# Substitutions in an antibody Fv directed at the toxin RelE

Target, addiction module toxin RelE: MLDIVQTPAFVKNYKKLQKKHYDVLKLKTVITHIVNRDEDILKTRYSDHALTGNWRGYRELHIEKNWLLVYIIIDKELTLVLIRTGSHDDIFKRNNHWQLF

Starting Fv: VH: EVQLLESGGGLVQPGGSLRLSCAASGFTFSNYLDSWVRQAPGKGLEWVSSINSRGGNTYYADSVKGRFTISRDNSKNTLYLQMNSLRAEDTAVYYCARLEAIKLNRKHSINVWGQGTTVTVSS VL: QAVLTQPASLSASPGASASLTCTLRSGISVGGNTVYWYQQKPGSPPQYLLRYFSDLLKQQGSGVPSRFSGSKDASANAGILLISGLQSEDEADYYCMISLPDDSVFGGGTKLTVL

Folding the sequences together gives this model.
């Protein structure tokens, strides 16, 4: 079982989704699949894949077409780090600023 | 508080076998990763193998794959490294180490090393 | 090409600061890796100093003074260990480490001399 860590950015993203009345149960369901290492489900239903470029080492999946989750598993499957969630533009538009800081 | 103590080192001929033990005193409630790390005389640190606290996931450096087997006995709170087909380049001090999963609400986690046990592979 | 590169040695004066670098190989981003730092004195096992993923996801080792800190230089693709207010007991070998999915890798180590 993975320990789950939420970054401050992820927490902000989550609160924004709640205010917009997103069904956050879908997010909890996907996180459960990640914890259980349901790789076939993650790949086929959620388009889970490795990121490249400045995001190399991170993974991304689609909860819905314009609802993404960015995460990483560190320390040989000890910890699942939830990095960001939300629309493509919200997540990646700020990526250059995040990488510089 | 957790302390780790290695044992089982010694002198062995090339092609021989040796089993290292790492006894842990104290209990770790969170997830952790146990590792073997070695240091050849006058050289730096080299990761050898790891096993997570669930015992299902094991990891090996390419230099030891197929020859070394990491395992854990939870009833004895003990980590093992079975070393087969030993070579001269396996000569080193072998340390065990425990890495606890990071916790945001605590400033410190368990990340401890044993004192080491010496393995010498020589004809 | 080595996965992690550390300068072999570094010298600094008591009271000054030392900045120890741990550069990751092209193809492995420092931003996606926790950088671990260990201190080793002659005849002793390594001791954990700290780990750094980001300012919001980091951890100091128990008993490690706050003058030891971690950071990253994204443009150099490197982890950084900063030791401020150098003391003679800080003279030691310093190793960085990262935990990749299928292996873990140590840097070659930096011998810090306090003169």

The site spans several RelE strands and adjoining loops. Both antibody chains surround target Asp75 and Lys76; the heavy chain also meets the target's N-terminus, and the light chain reaches target Arg56 and Tyr58. Numbering is sequential along each chain. All structures and outcomes come from computation, and none is measured experimentally. Each trial is compared with the working design, the best variant so far.

## 1. Heavy-chain Leu99 to lysine

With lysine in place of heavy-chain Leu99, predicted affinity worsens greatly. Leucine rests against target Asp75. Although lysine could in principle pair with that acid, the variant has no reliable pose from which to explain the loss.

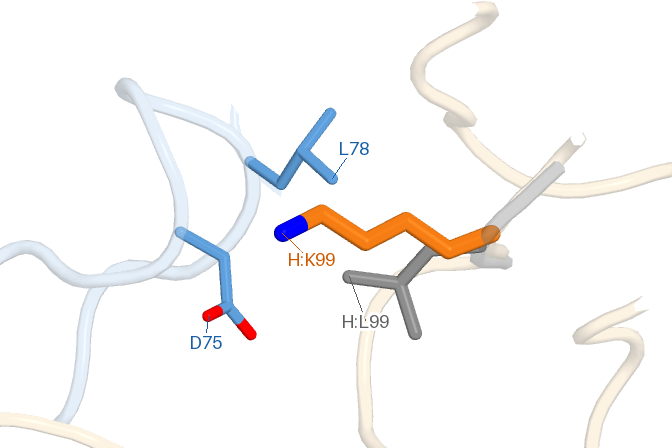
Heavy-chain Leu99 (gray) and the substituted lysine (orange), with target Asp75 and Leu78 (blue). Here and below, any dashes link polar atoms that lie close in one sampled model; only those that persist from model to model count as bonds in the text.

## 2. Light-chain Leu56 to glutamate

With glutamate in place of light-chain Leu56, the complex is expected to form more readily, and the substitution is kept. Glutamate preserves leucine's contact with target Pro8, adding a hydrogen bond to the target Ala9 backbone and a salt bridge to target Arg84. These polar partners, which leucine cannot satisfy, probably account for the gain.

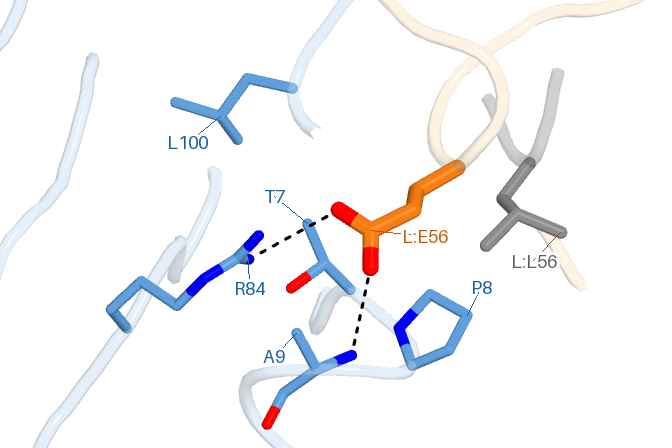
Glutamate in place of light-chain Leu56, with target Pro8, Ala9 and Arg84.

## 3. Heavy-chain Ala101 to arginine

With arginine in place of heavy-chain Ala101, the Fv is predicted to grip RelE far worse. Alanine sits against target Asp3 and Leu78. Arginine may be too long for this space, though its placement is uncertain.

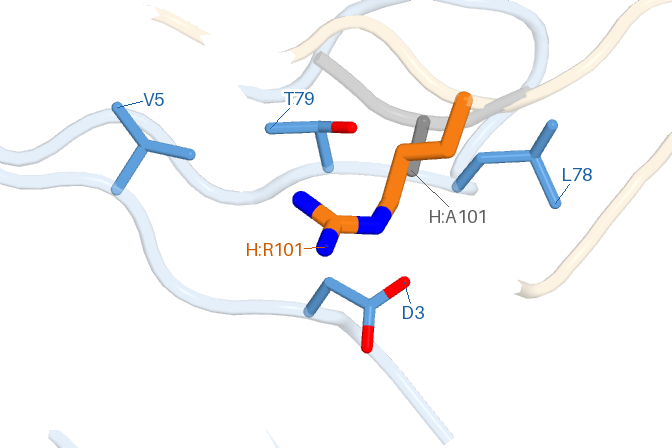
Arginine in place of heavy-chain Ala101, with target Asp3, Val5, Leu78 and Thr79.

## 4. Heavy-chain Ala101 to lysine

Modelled binding with lysine in place of heavy-chain Ala101 is much weaker. Again no dependable pose emerges, but a second long, basic residue faring poorly suggests that the space beside target Leu78 suits a small one.

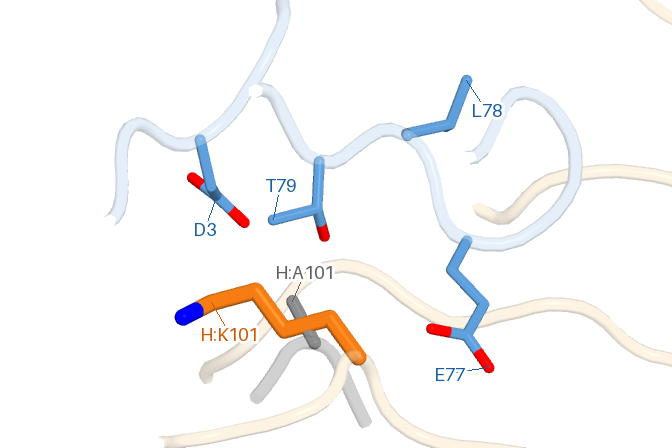
Lysine in place of heavy-chain Ala101, with target Asp3, Glu77, Leu78 and Thr79.

## 5. Heavy-chain Gly55 to arginine

Arginine in place of heavy-chain Gly55 is predicted to outperform the working design and is carried forward. Glycine makes no consistent contact, whereas arginine lies along target Glu77 and forms a salt bridge with it. Heavy-chain Arg54 also pairs with target Asp3. These charge pairs apparently outweigh contacts lost by heavy-chain Asn31 and Tyr59.

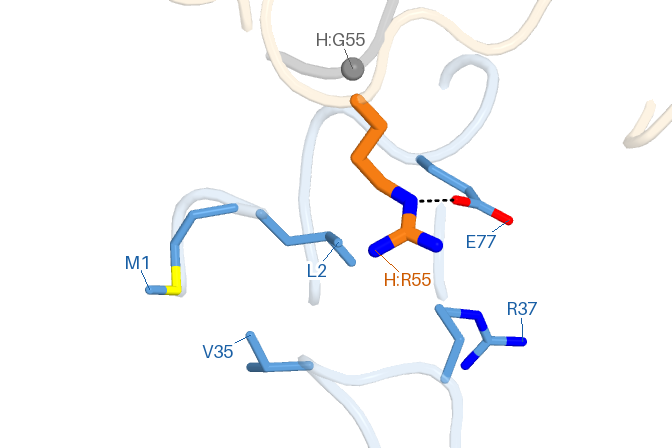
Arginine in place of heavy-chain Gly55, with target Arg37 and Glu77.

## 6. Heavy-chain Ile102 to phenylalanine

With phenylalanine in place of heavy-chain Ile102, computed binding deteriorates sharply. Contact moves from target Thr79 to Ile74, and light-chain Leu57 loses target Val81. The ring may disturb the fit against these strands.

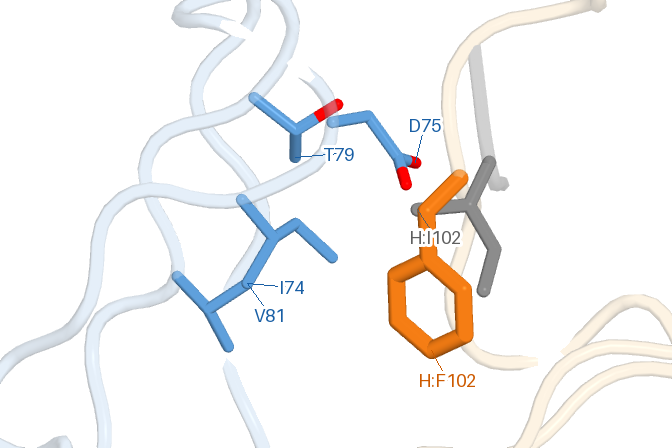
Phenylalanine in place of heavy-chain Ile102, with target Ile74, Thr79 and Val81.

## 7. Heavy-chain Ser50 to aspartate

Aspartate in place of heavy-chain Ser50 worsens predicted affinity. Simple contact with target Lys76 becomes a salt bridge, but the light-chain Leu100 backbone loses its hydrogen bond to that lysine, and light-chain Ser54 parts from target Phe101. The new charge may compete with the lysine's existing partners.

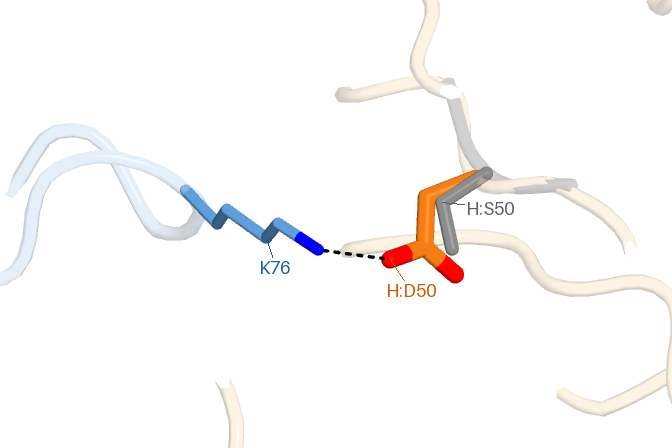
Aspartate in place of heavy-chain Ser50 beside target Lys76, with the previous binder overlaid on the new pose.

## 8. Heavy-chain Leu99 to methionine

With methionine in place of heavy-chain Leu99, the complex is expected to form far less readily. Leucine now only grazes target Asp75 and Leu78. Methionine reaches target Glu77, and heavy-chain Ala101 and Ile102 also gain partners, so the contacts leave the decline unexplained.

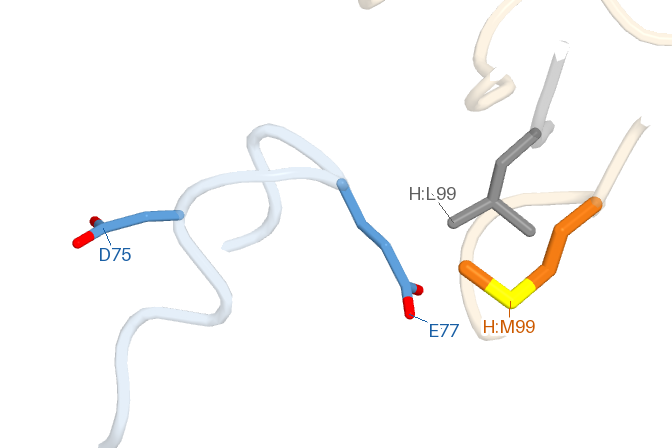
Methionine in place of heavy-chain Leu99, with target Asp75 and Glu77.

## 9. Light-chain Ser99 to threonine

With threonine in place of light-chain Ser99, the modelled grip is worse. Serine hydrogen-bonds to target Lys76, while threonine bonds to target Asp75 instead. The bond to the lysine appears the more valuable.

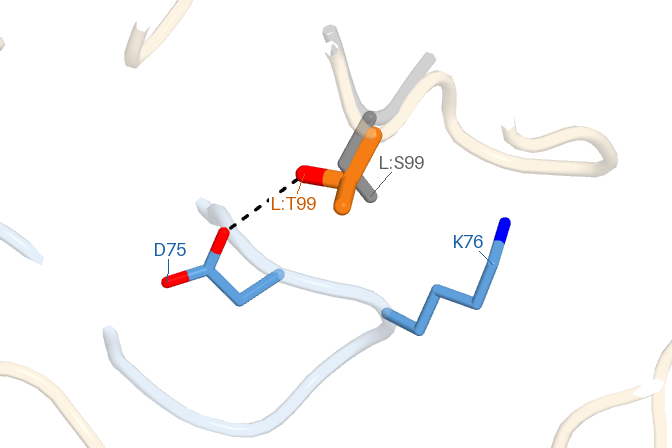
Threonine in place of light-chain Ser99, with target Asp75 and Lys76.

## 10. Light-chain Asp103 to glutamate

Predicted binding with glutamate in place of light-chain Asp103 is much weaker. Aspartate bonds to target Lys76 through its backbone, and the variant cannot be placed reliably. The shorter side chain may help shape the loop, but this is conjecture.

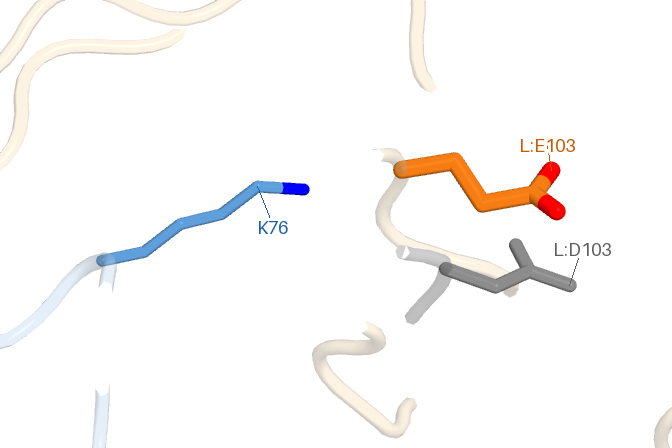
Glutamate in place of light-chain Asp103, with target Lys76.

## 11. Heavy-chain Asn52 to histidine

Histidine in place of heavy-chain Asn52 is computed to underperform the working design by a wide margin. Asparagine hydrogen-bonds to the backbone of target Lys76 and Glu77; histidine instead leans on target Leu78. Despite gains elsewhere, heavy-chain Arg54 loses its salt bridge and light-chain Ser99 its hydrogen bond. The compact amide seems better matched to this target loop.

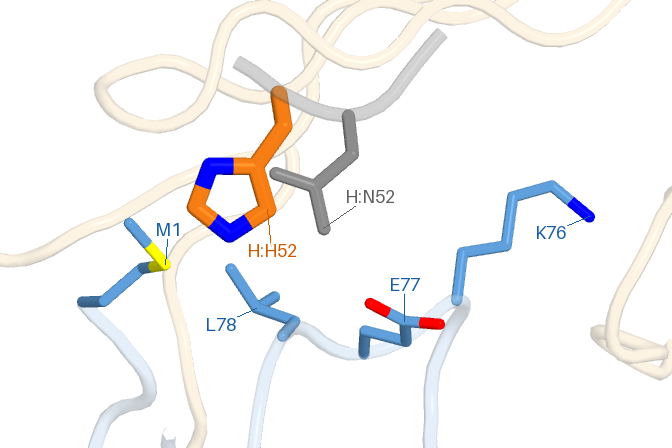
Histidine in place of heavy-chain Asn52, with target Lys76, Glu77 and Leu78.

## 12. Light-chain Ser104 to arginine

With arginine in place of light-chain Ser104, predicted binding deteriorates markedly. Arginine touches target Lys76, but the hydrogen bonds from light-chain Ser104 and Ser99 to that lysine both disappear. Repulsion between the positive charges probably adds to the cost.

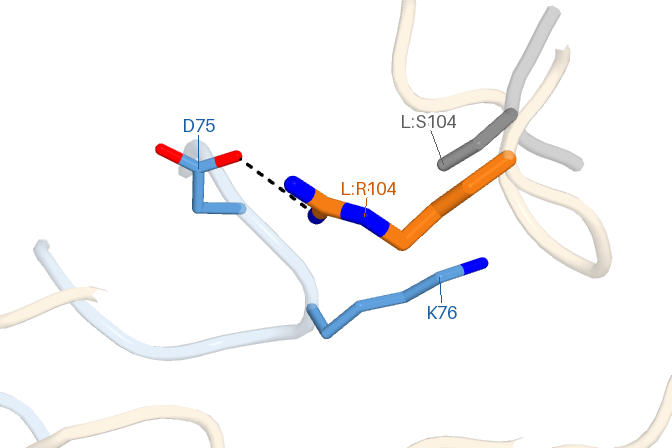
Arginine in place of light-chain Ser104, with target Asp75 and Lys76.

## 13. Heavy-chain Leu33 to tryptophan

Tryptophan in place of heavy-chain Leu33 greatly worsens computed affinity. It contacts target Lys76 and Leu78, as leucine does, plus Asp75. However, the pose shifts, and target Asp3 exchanges heavy-chain Asn31 and Lys103 for new contacts with heavy-chain Arg54 and Arg55. The large ring seems to fit only by displacing the Fv.

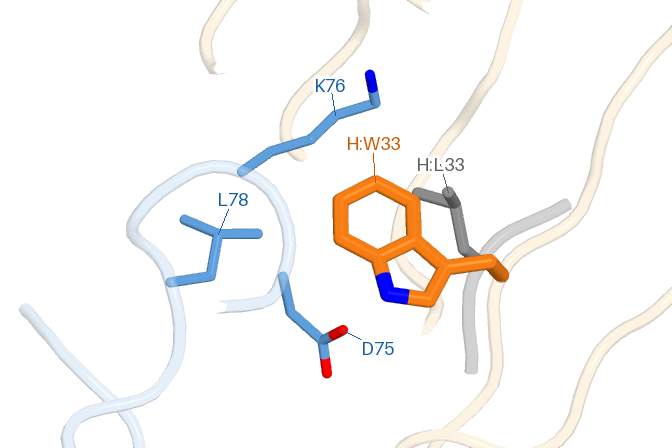
Tryptophan in place of heavy-chain Leu33 beside target Asp75, Lys76 and Leu78, with the previous binder overlaid on the new pose.

## 14. Light-chain Gly32 to tryptophan

With tryptophan in place of light-chain Gly32, the complex is expected to form much less readily. Glycine only brushes target Arg56, Tyr58 and Ile72. Tryptophan covers target Arg56, Gly57 and Tyr58 and hydrogen-bonds to the Arg56 backbone. These added contacts do not explain the loss, though crowding might.

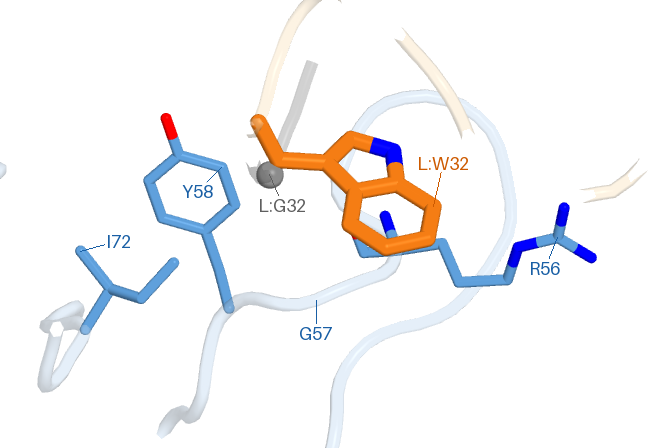
Tryptophan in place of light-chain Gly32, with target Arg56, Gly57, Tyr58 and Ile72.

## 15. Light-chain Gly32 to alanine

With alanine in place of light-chain Gly32, the Fv is predicted to grip better, and the substitution is kept. Glycine's glancing contact becomes steady packing against target Gly57 and Tyr58, although light-chain Phe53 loses target Ile72. A methyl group plausibly fills a gap too small for tryptophan.

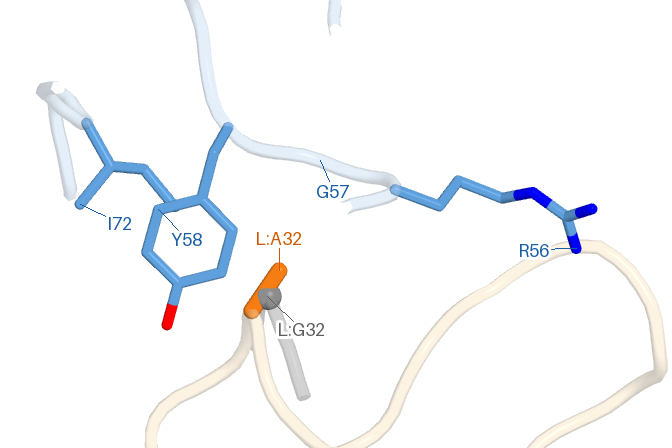
Alanine in place of light-chain Gly32, with target Arg56, Gly57, Tyr58 and Ile72.

## 16. Heavy-chain Ala101 to lysine

In the updated working design, modelled binding with lysine in place of heavy-chain Ala101 is again much weaker. Lysine trades alanine's contact with target Leu78 for a salt bridge to target Asp3. Heavy-chain Lys103 loses its own bridge to that acid, and heavy-chain Asn31 and Arg54 lose bonds to the target backbone, so the new pair appears to displace more than it adds.

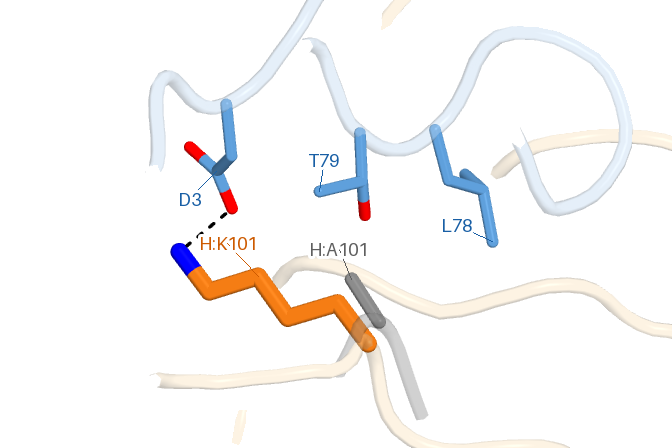
Lysine in place of heavy-chain Ala101, with target Asp3, Leu78 and Thr79.

## The highest-ranked design and what RelE favors

Final Fv: VH: EVQLLESGGGLVQPGGSLRLSCAASGFTFSNYLDSWVRQAPGKGLEWVSSINSRRGNTYYADSVKGRFTISRDNSKNTLYLQMNSLRAEDTAVYYCARLEAIKLNRKHSINVWGQGTTVTVSS VL: QAVLTQPASLSASPGASASLTCTLRSGISVGANTVYWYQQKPGSPPQYLLRYFSDELKQQGSGVPSRFSGSKDASANAGILLISGLQSEDEADYYCMISLPDDSVFGGGTKLTVL

This design combines heavy-chain Arg55 with light-chain Ala32 and Glu56. It is predicted to bind far better than the starting Fv, through a confidently modelled interface.

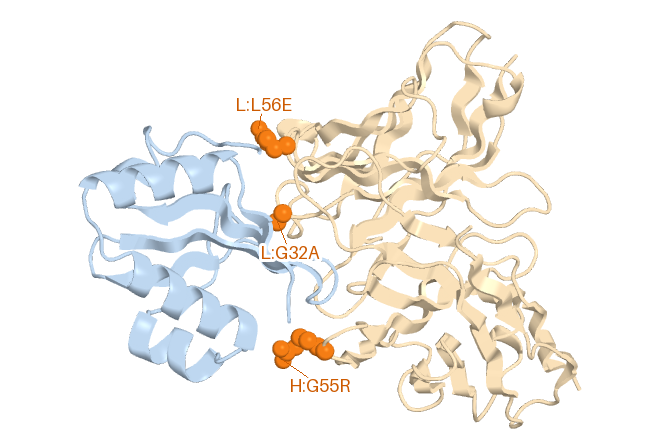
The final complex, with RelE pale blue, the Fv pale orange and side chains that differ from the start as orange spheres.

The predictions favor a closely fitted pocket for target Lys76. Heavy-chain Leu33, Trp47, Ser50 and Tyr59 line it, while hydrogen bonds come from light-chain Ser99 and Ser104 and the backbones of light-chain Leu100 and Asp103. A compact amide at heavy-chain position 52 holds the target loop's backbone.

Around this pocket, they favor basic residues at heavy-chain positions 54 and 103 for target Asp3, and at 55 for target Glu77. Glutamate is preferred to leucine at light-chain position 56, although only its contact with target Pro8 persists in the final model. Alanine suits heavy-chain position 101 and light-chain position 32, and branched aliphatic residues suit heavy-chain positions 33, 99 and 102.

The predictions disfavor large rings or long side chains at these close-fitting positions, added charge beside target Lys76, and even conservative changes to its light-chain partners. An extra contact or salt bridge is unlikely to help if it disturbs that pocket.